Scientist: The target is a recombinase family protein from Pseudomonas: MRTLAYVSTNSLSTEIQRCEIAQLHNVEHWFADEALSESVSVLEQPGFMDALKFARRGDTLIVHSIQSLGKCSLELFDALKALRAKGANVISVQEGFDLSSPQAKAFLKTAGGLAQLKRIISGGQNSTAKRANH

The starting design is a minibinder of 88 residues: MKKKKKTKKMKKLLDFHLKEFVDRIDDIVKSYSKNPKLAEFIYEFAEQFLKSFAASIPEDDPEKRKVFRRYMRKLRRRERRFRRRRRR

Computed backbone of the complex, before any changes:
Amino acid sequence: MRTLAYVSTNSLSTEIQRCEIAQLHNVEHWFADEALSESVSVLEQPGFMDALKFARRGDTLIVHSIQSLGKCSLELFDALKALRAKGANVISVQEGFDLSSPQAKAFLKTAGGLAQLKRIISGGQNSTAKRANH
Amino acid sequence: MKKKKKTKKMKKLLDFHLKEFVDRIDDIVKSYSKNPKLAEFIYEFAEQFLKSFAASIPEDDPEKRKVFRRYMRKLRRRERRFRRRRRR
Repeated sequence: MRTLAYVSTNSLSTEIQRCEIAQLHNVEHWFADEALSESVSVLEQPGFMDALKFARRGDTLIVHSIQSLGKCSLELFDALKALRAKGANVISVQEGFDLSSPQAKAFLKTAGGLAQLKRIISGGQNSTAKRANH
Repeated sequence: MKKKKKTKKMKKLLDFHLKEFVDRIDDIVKSYSKNPKLAEFIYEFAEQFLKSFAASIPEDDPEKRKVFRRYMRKLRRRERRFRRRRRR
């Protein structure tokens, strides 16, 4: 079981995020982005995508705040879903969010159902979305 | 005629899924009873999620927007009650 960490420049410098994470966790691999302030999706950030590619089943990704994975709820949901599909856990230092918890699993299932309905009602889908489900 | 049936069916589907979403959020928040910071995060995320969904509804569909506003108000009332108990 490996411990990874992801930091990106938002409201707090990556240096402070690194320090606070390192005080609590023994991180084996660090990933970082110098995201501009108007970043829309972490799935478009090279540092996060490197972390996602590196992650294996059983790994834990530490973030300083769950907001580091997305500024809007749909993009945060997509990032969490991608990490879960890898079998990786996510822990946030600030909120104590734990993706492996039964509550997080219930939350993602609930949000996923509504997100699917939103796609159908809006009539649109992103170009990266597979056509396999419709 | 067929358009009317389709619209009524879609509205019922939306109402069902929104009700399920709000009810499940309440269950999740109750299970975080010993972790109020997480419960607060879940409410904030759920509210933002509904706002984002509501923003994608065309303005020429007032019936769907009414359904969203109803469930948004329910969620906000639950969050407000939760914060009041925390503040005491």

What does the site look like?

Colleague: It is mostly helical and nonpolar. The binder's first helix lies along target Phe107, Thr110, Leu114, Leu117 and Ile121. Its second sets Phe41 against target Ile66 and Leu76, Phe45 against Ser73, Leu76 and Phe107, and Phe49 among Ser73, Leu74, Ala111, Leu114 and Ala115. All structures here are computed, so every effect on binding is a prediction, not a measurement.

Scientist: With that design as the reference, what about leucine 14 to isoleucine, phenylalanine 45 to glycine and phenylalanine 49 to arginine?

Colleague: That mutant is predicted to be strongly deleterious. It cannot be placed reliably, so its contacts are unknown. Removing a ring and putting a charge in a nonpolar site are both plausible causes, but neither can be separated from replacing Leu14, which touches target Ile121.

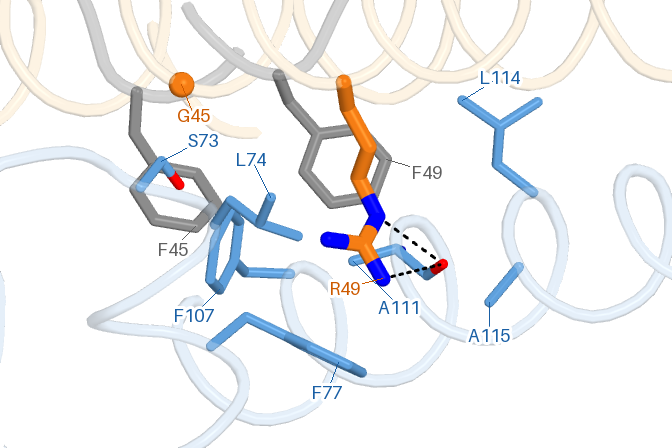
Phenylalanine 49 to arginine and phenylalanine 45 to glycine, with old side chains gray, new ones orange and target residues, including Ser73, Phe107 and Leu114, blue. Throughout, dashed lines are the polar contacts of just the one model drawn; the discussion ignores those that don't recur across predictions.

Scientist: What about lysine 12 to valine with isoleucine 42 to valine?

Colleague: Predicted affinity increases, and this becomes the reference. Position 12 has no stable target contact either way. Val42 only grazes target Phe107, where isoleucine rests against it, but binder Phe41 now reaches Phe107 and Phe45 reaches Ala111. A smaller neighbour may let those rings settle, though either replacement could be responsible.

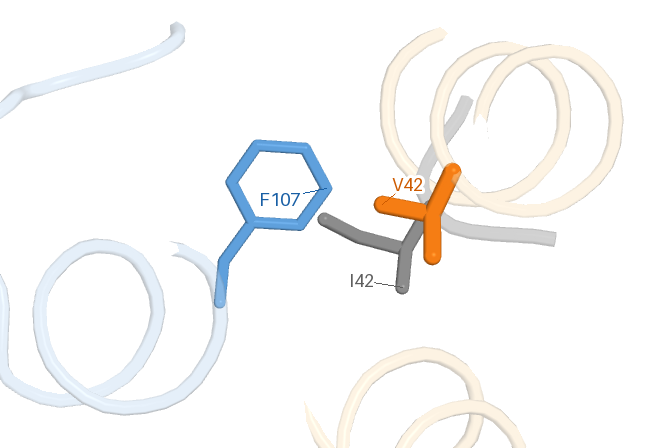
Isoleucine 42 to valine, beside target Phe107.

Scientist: And leucine 18 to isoleucine, isoleucine 25 to valine and phenylalanine 45 to valine?

Colleague: The modelled interface deteriorates sharply. Val45 keeps target Leu76 but loses Ser73, Phe107 and Ala111. Ile18 hardly reaches target Leu114, and position 25 switches from Thr110 to Phe107. I suspect valine is too short to span the site at 45, although its effect is not isolated.

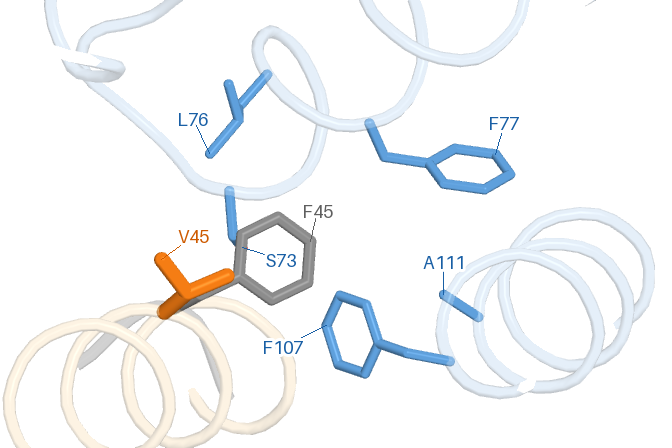
Phenylalanine 45 to valine, with target Ser73, Leu76, Phe107 and Ala111.

Scientist: How does phenylalanine 45 to tyrosine fare?

Colleague: It is inferior by the score. The ring still meets target Ser73, Leu76 and Phe107, and tyrosine adds a hydrogen bond to the Gly70 backbone. However, the Ala111 contact goes, and binder Leu18 leaves target Leu114. Accommodating the hydroxyl may cost more than its bond returns.

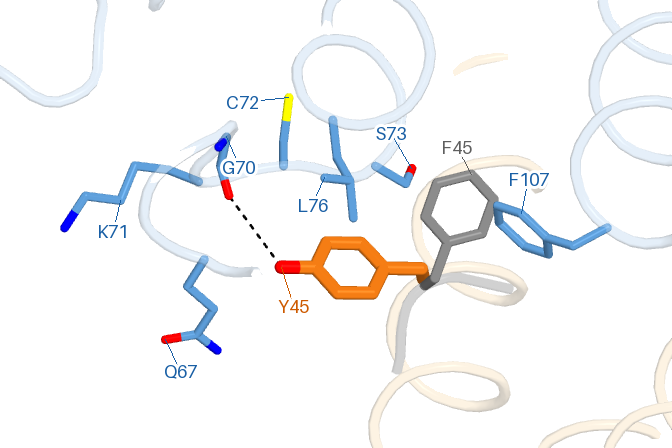
Phenylalanine 45 to tyrosine, with target Gly70, Ser73, Leu76 and Phe107.

Scientist: What does serine 31 to arginine do?

Colleague: Predicted affinity decreases. Both side chains touch target Gln103, and binder Met10 gains contact with target Ile121, so the contacts do not explain the decline.

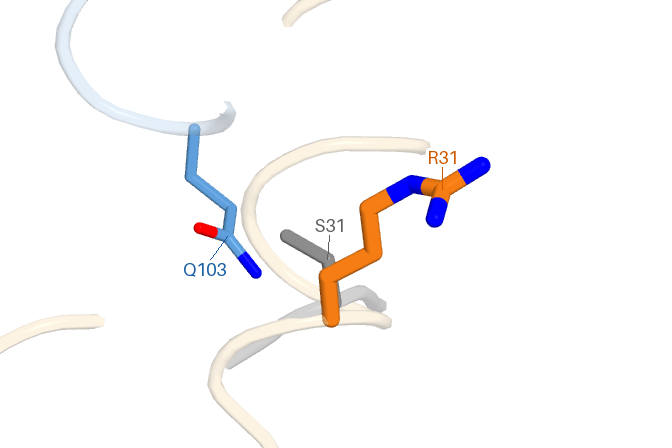
Serine 31 to arginine, beside target Gln103.

Scientist: And phenylalanine 49 to tyrosine?

Colleague: It is predicted to be neutral, so the reference stands. Tyrosine keeps target Ser73, Leu74, Ala111 and Leu114 but loses Ala115. Its side chain hydrogen bonds to the Ala111 backbone, and its own backbone to Ser73. These bonds may only repay the cost of taking polar groups out of water.

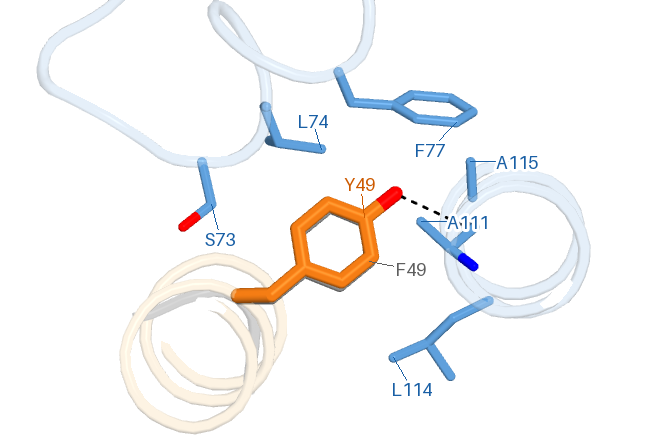
Phenylalanine 49 to tyrosine, with target Ser73, Leu74, Ala111 and Leu114.

Scientist: What about phenylalanine 49 to leucine?

Colleague: That is predicted to be harmless, though it is not kept. Leucine holds target Ser73, Ala111 and Leu114 while giving up Leu74 and Ala115. Binder Gln48 and the Phe45 backbone gain hydrogen bonds to target Ser73, perhaps compensating. A ring seems optional at 49.

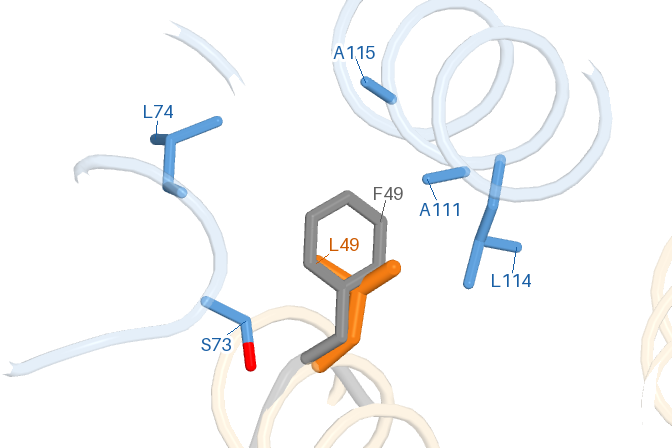
Phenylalanine 49 to leucine, with target Ser73, Ala111 and Leu114.

Scientist: How about leucine 50 to alanine?

Colleague: The modelled interface deteriorates. Leucine only brushes target Leu114, but with alanine that touch disappears, and binder Leu18 loses Leu114 too. Leu50 may support the residues around it, a role its faint direct contact would conceal.

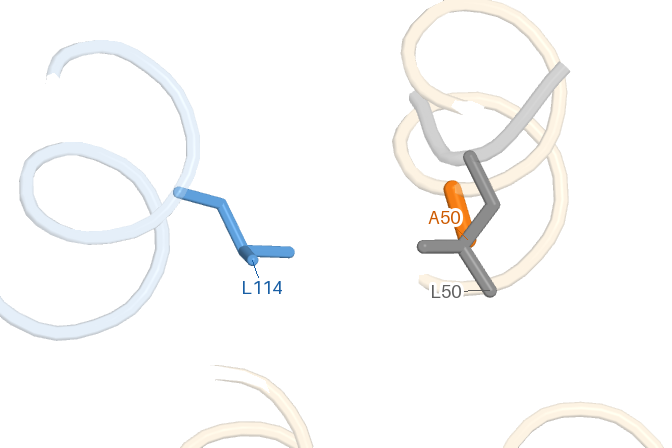
Leucine 50 to alanine, near target Leu114.

Scientist: Suppose we combine phenylalanine 21 to glutamate, leucine 38 to tyrosine and aspartate 60 to tyrosine?

Colleague: The mutant is predicted to be harmful. Glu21 retains target Thr110 and Leu114 and adds Gly113, Tyr38 retains Glu95 and Phe97 but loses Gly96, and position 60 stays off the interface. A carboxylate against nonpolar Leu114 is a plausible cost, though the replacements cannot be judged individually.

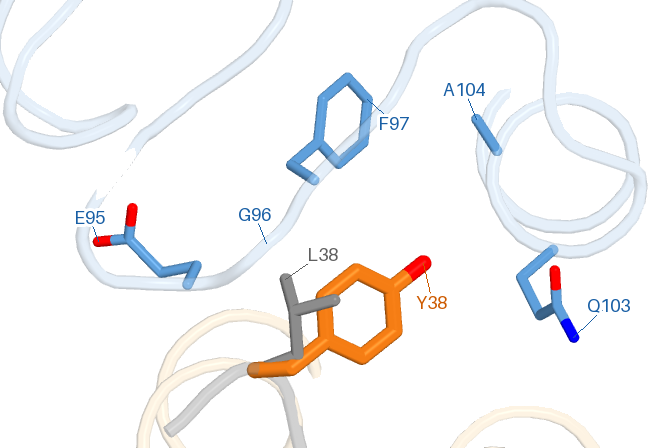
Leucine 38 to tyrosine, with target Glu95, Gly96 and Phe97.

Scientist: What happens with valine 42 to lysine?

Colleague: Predicted affinity decreases greatly, and no dependable binding arrangement emerges. Valine sits at the edge of target Phe107, so lysine probably forces a long, charged side chain into a tight, oily space.

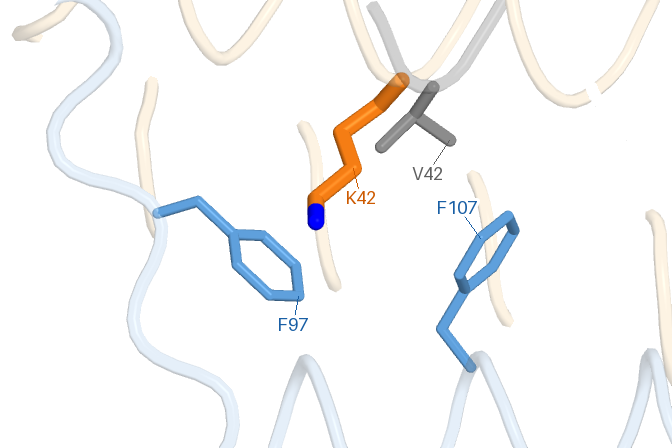
Valine 42 to lysine, with target Phe97 and Phe107.

Scientist: And phenylalanine 49 to tryptophan?

Colleague: It is predicted to be beneficial and joins the reference. Tryptophan keeps target Ser73, Leu74, Ala111 and Leu114, trades Ala115 for Phe77, and donates a hydrogen bond to the Ala111 backbone. Tyrosine also bonds there without benefit, so the larger ring's reach to Phe77 is the likelier advantage.

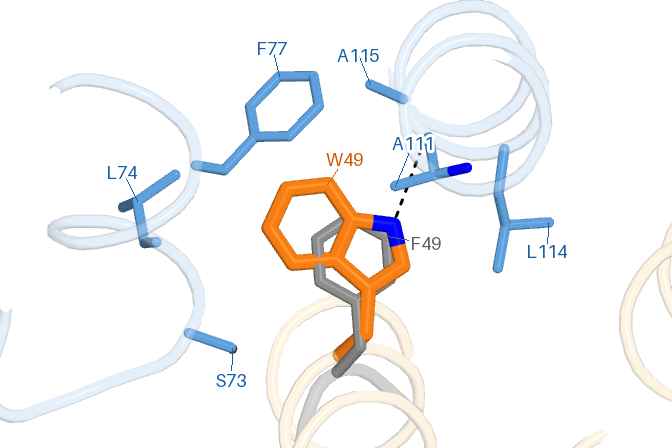
Phenylalanine 49 to tryptophan, with target Leu74, Phe77, Ala111 and Leu114.

Scientist: What about isoleucine 25 to valine, alanine 54 to glycine and lysine 66 to arginine?

Colleague: The modelled interface improves, and all three carry forward. Positions 54 and 66 make no lasting target contact. Val25 shifts from target Thr110 to Phe107, which binder Phe21 also gains and Phe41 loses. That repacking may help, but no single replacement earns the credit. Val25 also appears in the much poorer Val45 mutant, so a group's outcome need not describe each member.

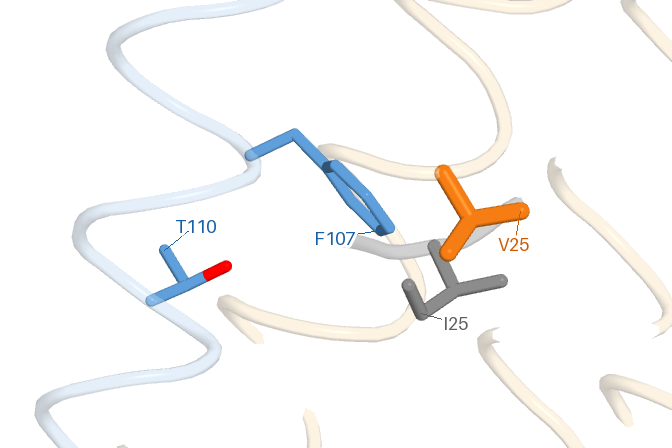
Isoleucine 25 to valine, with target Phe107 and Thr110.

Scientist: How do lysine 37 to arginine, leucine 38 to phenylalanine and glutamine 48 to phenylalanine fare?

Colleague: Together they are far inferior by the score. Arg37 loses lysine's hydrogen bond to target Gln94 and its contact with Glu95. Phe38 adds target Ile66, while Phe48 still touches Ser73 but cannot make glutamine's hydrogen bonds. The added bulk seems a poor exchange for those polar contacts.

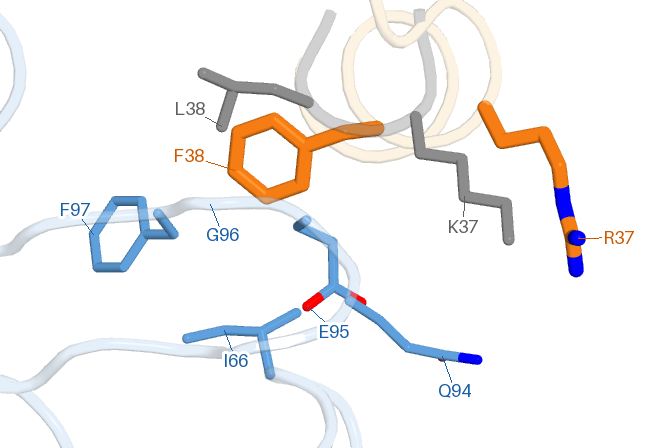
Leucine 38 to phenylalanine and lysine 37 to arginine, with target Ile66, Gln94, Glu95 and Phe97.

Scientist: And phenylalanine 41 to tyrosine, phenylalanine 45 to arginine and tryptophan 49 to phenylalanine?

Colleague: This is predicted to be severely harmful, with no trustworthy placement on the target. In the reference, Phe41 and Phe45 cover target Ile66, Leu76, Phe77, Phe97 and Phe107. A hydroxyl and a charge probably suit that surface badly, and reversing Trp49 gives up an earlier gain, but their shares are unknown.

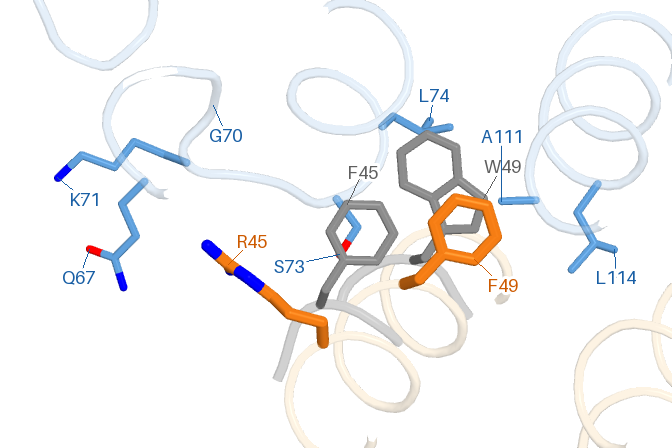
Tryptophan 49 to phenylalanine and phenylalanine 45 to arginine, with target Gly70, Ser73, Ala111 and Leu114.

Scientist: What does aspartate 27 to asparagine do?

Colleague: Predicted affinity decreases steeply. A marginal contact with target Gln103 disappears. Binder Ile28 also loses target Ala104, Val42 loses Phe107, and Tyr32 loses its hydrogen bond to Ser101. The negative charge might help position the first helix, but the direct contact does not explain so large an effect.

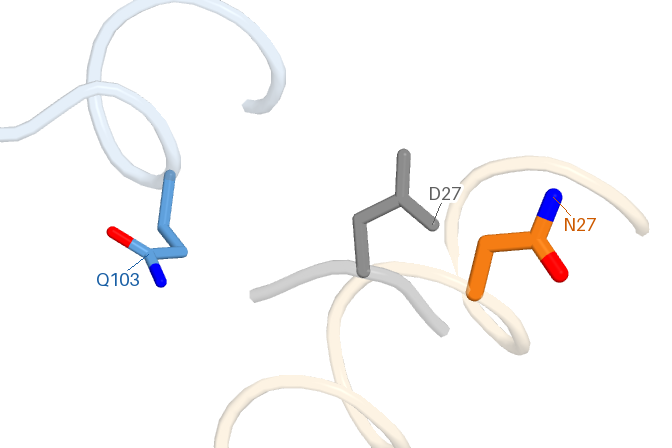
Aspartate 27 to asparagine, near target Gln103.

Scientist: And arginine 78 to isoleucine?

Colleague: It is predicted to be helpful and enters the reference. Neither side chain, on the third helix, steadily contacts the target. Elsewhere, binder His17 gains target Leu114, Glu20 gains Thr110 and Lys37 settles against Gln94, while other contacts go, including Tyr32's bond to Ser101. The effect is presumably indirect, and the contacts leave its cause open.

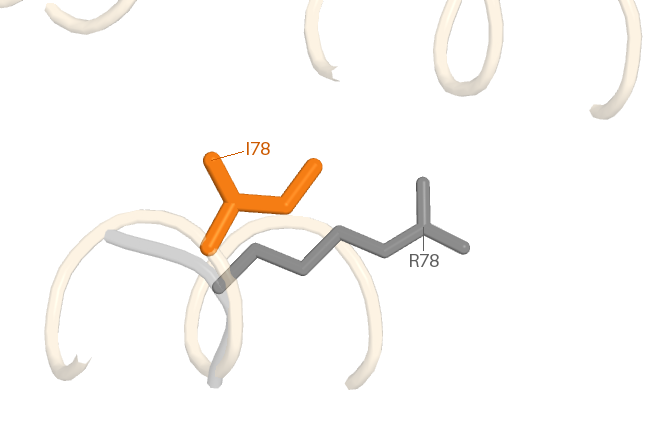
Arginine 78 to isoleucine, with no target residue near enough to show.

Scientist: How about glutamine 48 to glutamate?

Colleague: Predicted affinity is essentially unchanged, so glutamine stays. Glutamate keeps the hydrogen bond to the backbone of target Ser73, loses the one to its side chain and adds contact with Cys72. This position appears to tolerate a charge on a similar shape.

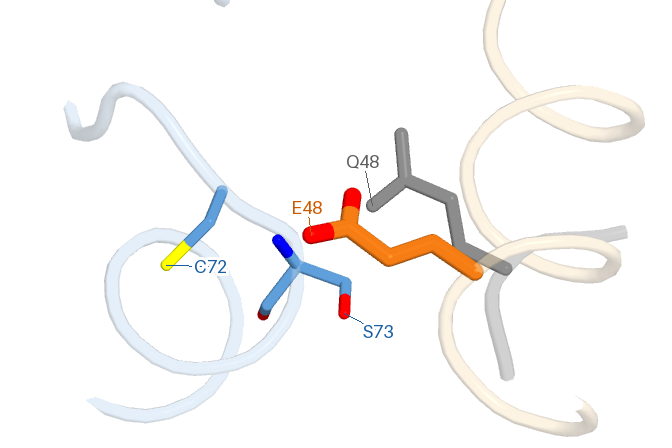
Glutamine 48 to glutamate, with target Cys72 and Ser73.

Scientist: What about phenylalanine 41 to leucine, serine 52 to threonine and phenylalanine 53 to tyrosine?

Colleague: The modelled interface deteriorates greatly, and the binder shifts. Leu41 keeps target Ile66 but loses Leu76 and Phe97. Thr52 lacks serine's hydrogen bond to target Lys118, and Tyr53 leaves Leu114, Leu117 and Lys118 for Ile121. Contacts change toward both ends of the second helix, so any of these replacements could drive the movement.

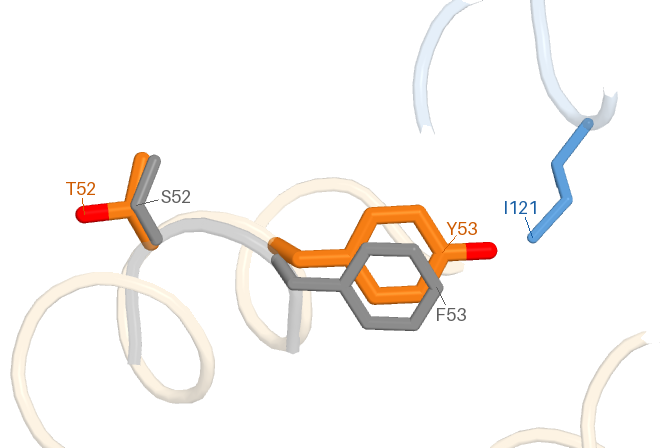
Phenylalanine 53 to tyrosine and serine 52 to threonine, with target Ile121 and the old binder overlaid on the new pose.

Scientist: And glutamine 48 to glutamate with serine 52 to asparagine?

Colleague: The pair is predicted to be neutral and is not adopted. Glu48 preserves the hydrogen bonding to target Ser73 and adds Cys72. Asn52 merely skims target Ser73 and Lys118, losing serine's bond to the latter, which therefore seems dispensable in this combination.

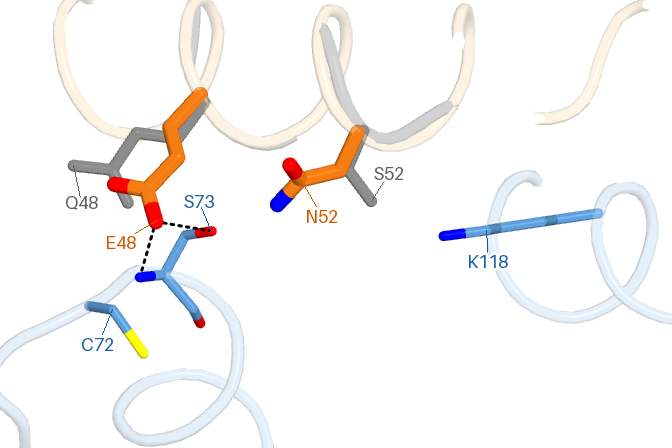
Glutamine 48 to glutamate and serine 52 to asparagine, with target Cys72, Ser73 and Lys118.

Scientist: Which design comes out best overall?

Colleague: The one carrying Val12, Val25, Val42, Trp49, Gly54, Arg66 and Ile78, which is far superior to the start by the score and has a confidently modelled interface: MKKKKKTKKMKVLLDFHLKEFVDRVDDIVKSYSKNPKLAEFVYEFAEQWLKSFGASIPEDDPEKRRVFRRYMRKLRRIERRFRRRRRR

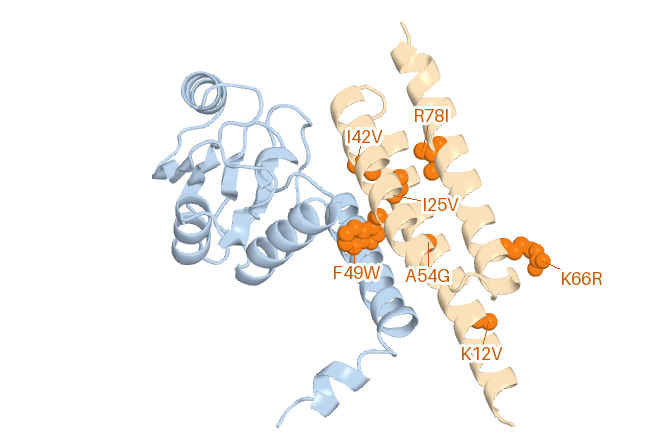
The final complex, with the target pale blue, the binder pale orange and side chains differing from the start as orange spheres.

Scientist: So what does this target want from a binder?

Colleague: The predictions favor a row of large nonpolar side chains on the second helix. Phe41 covers target Ile66, Leu76 and Phe97, Phe45 bridges Leu76, Phe77 and Phe107, and Phe53 lies against Leu114, Leu117 and Lys118. At 49, leucine, phenylalanine and tyrosine all serve, but tryptophan does best, reaching target Phe77 while bonding to the Ala111 backbone.

Around target Phe107, they favor binder Phe21 with compact hydrophobic residues at 25 and 42, although both valines arrive alongside other replacements. At the rim, binder Lys37 meets target Gln94 and Glu95, and either glutamine or glutamate at 48 bonds to Ser73.

They disfavor lysine at 42 and even an added hydroxyl at 45, and every combination that shrinks or charges position 45 fares very poorly. They also favor keeping binder Asp27, Ser31 and Leu50, where replacements lower predicted affinity despite modest direct contact with the target.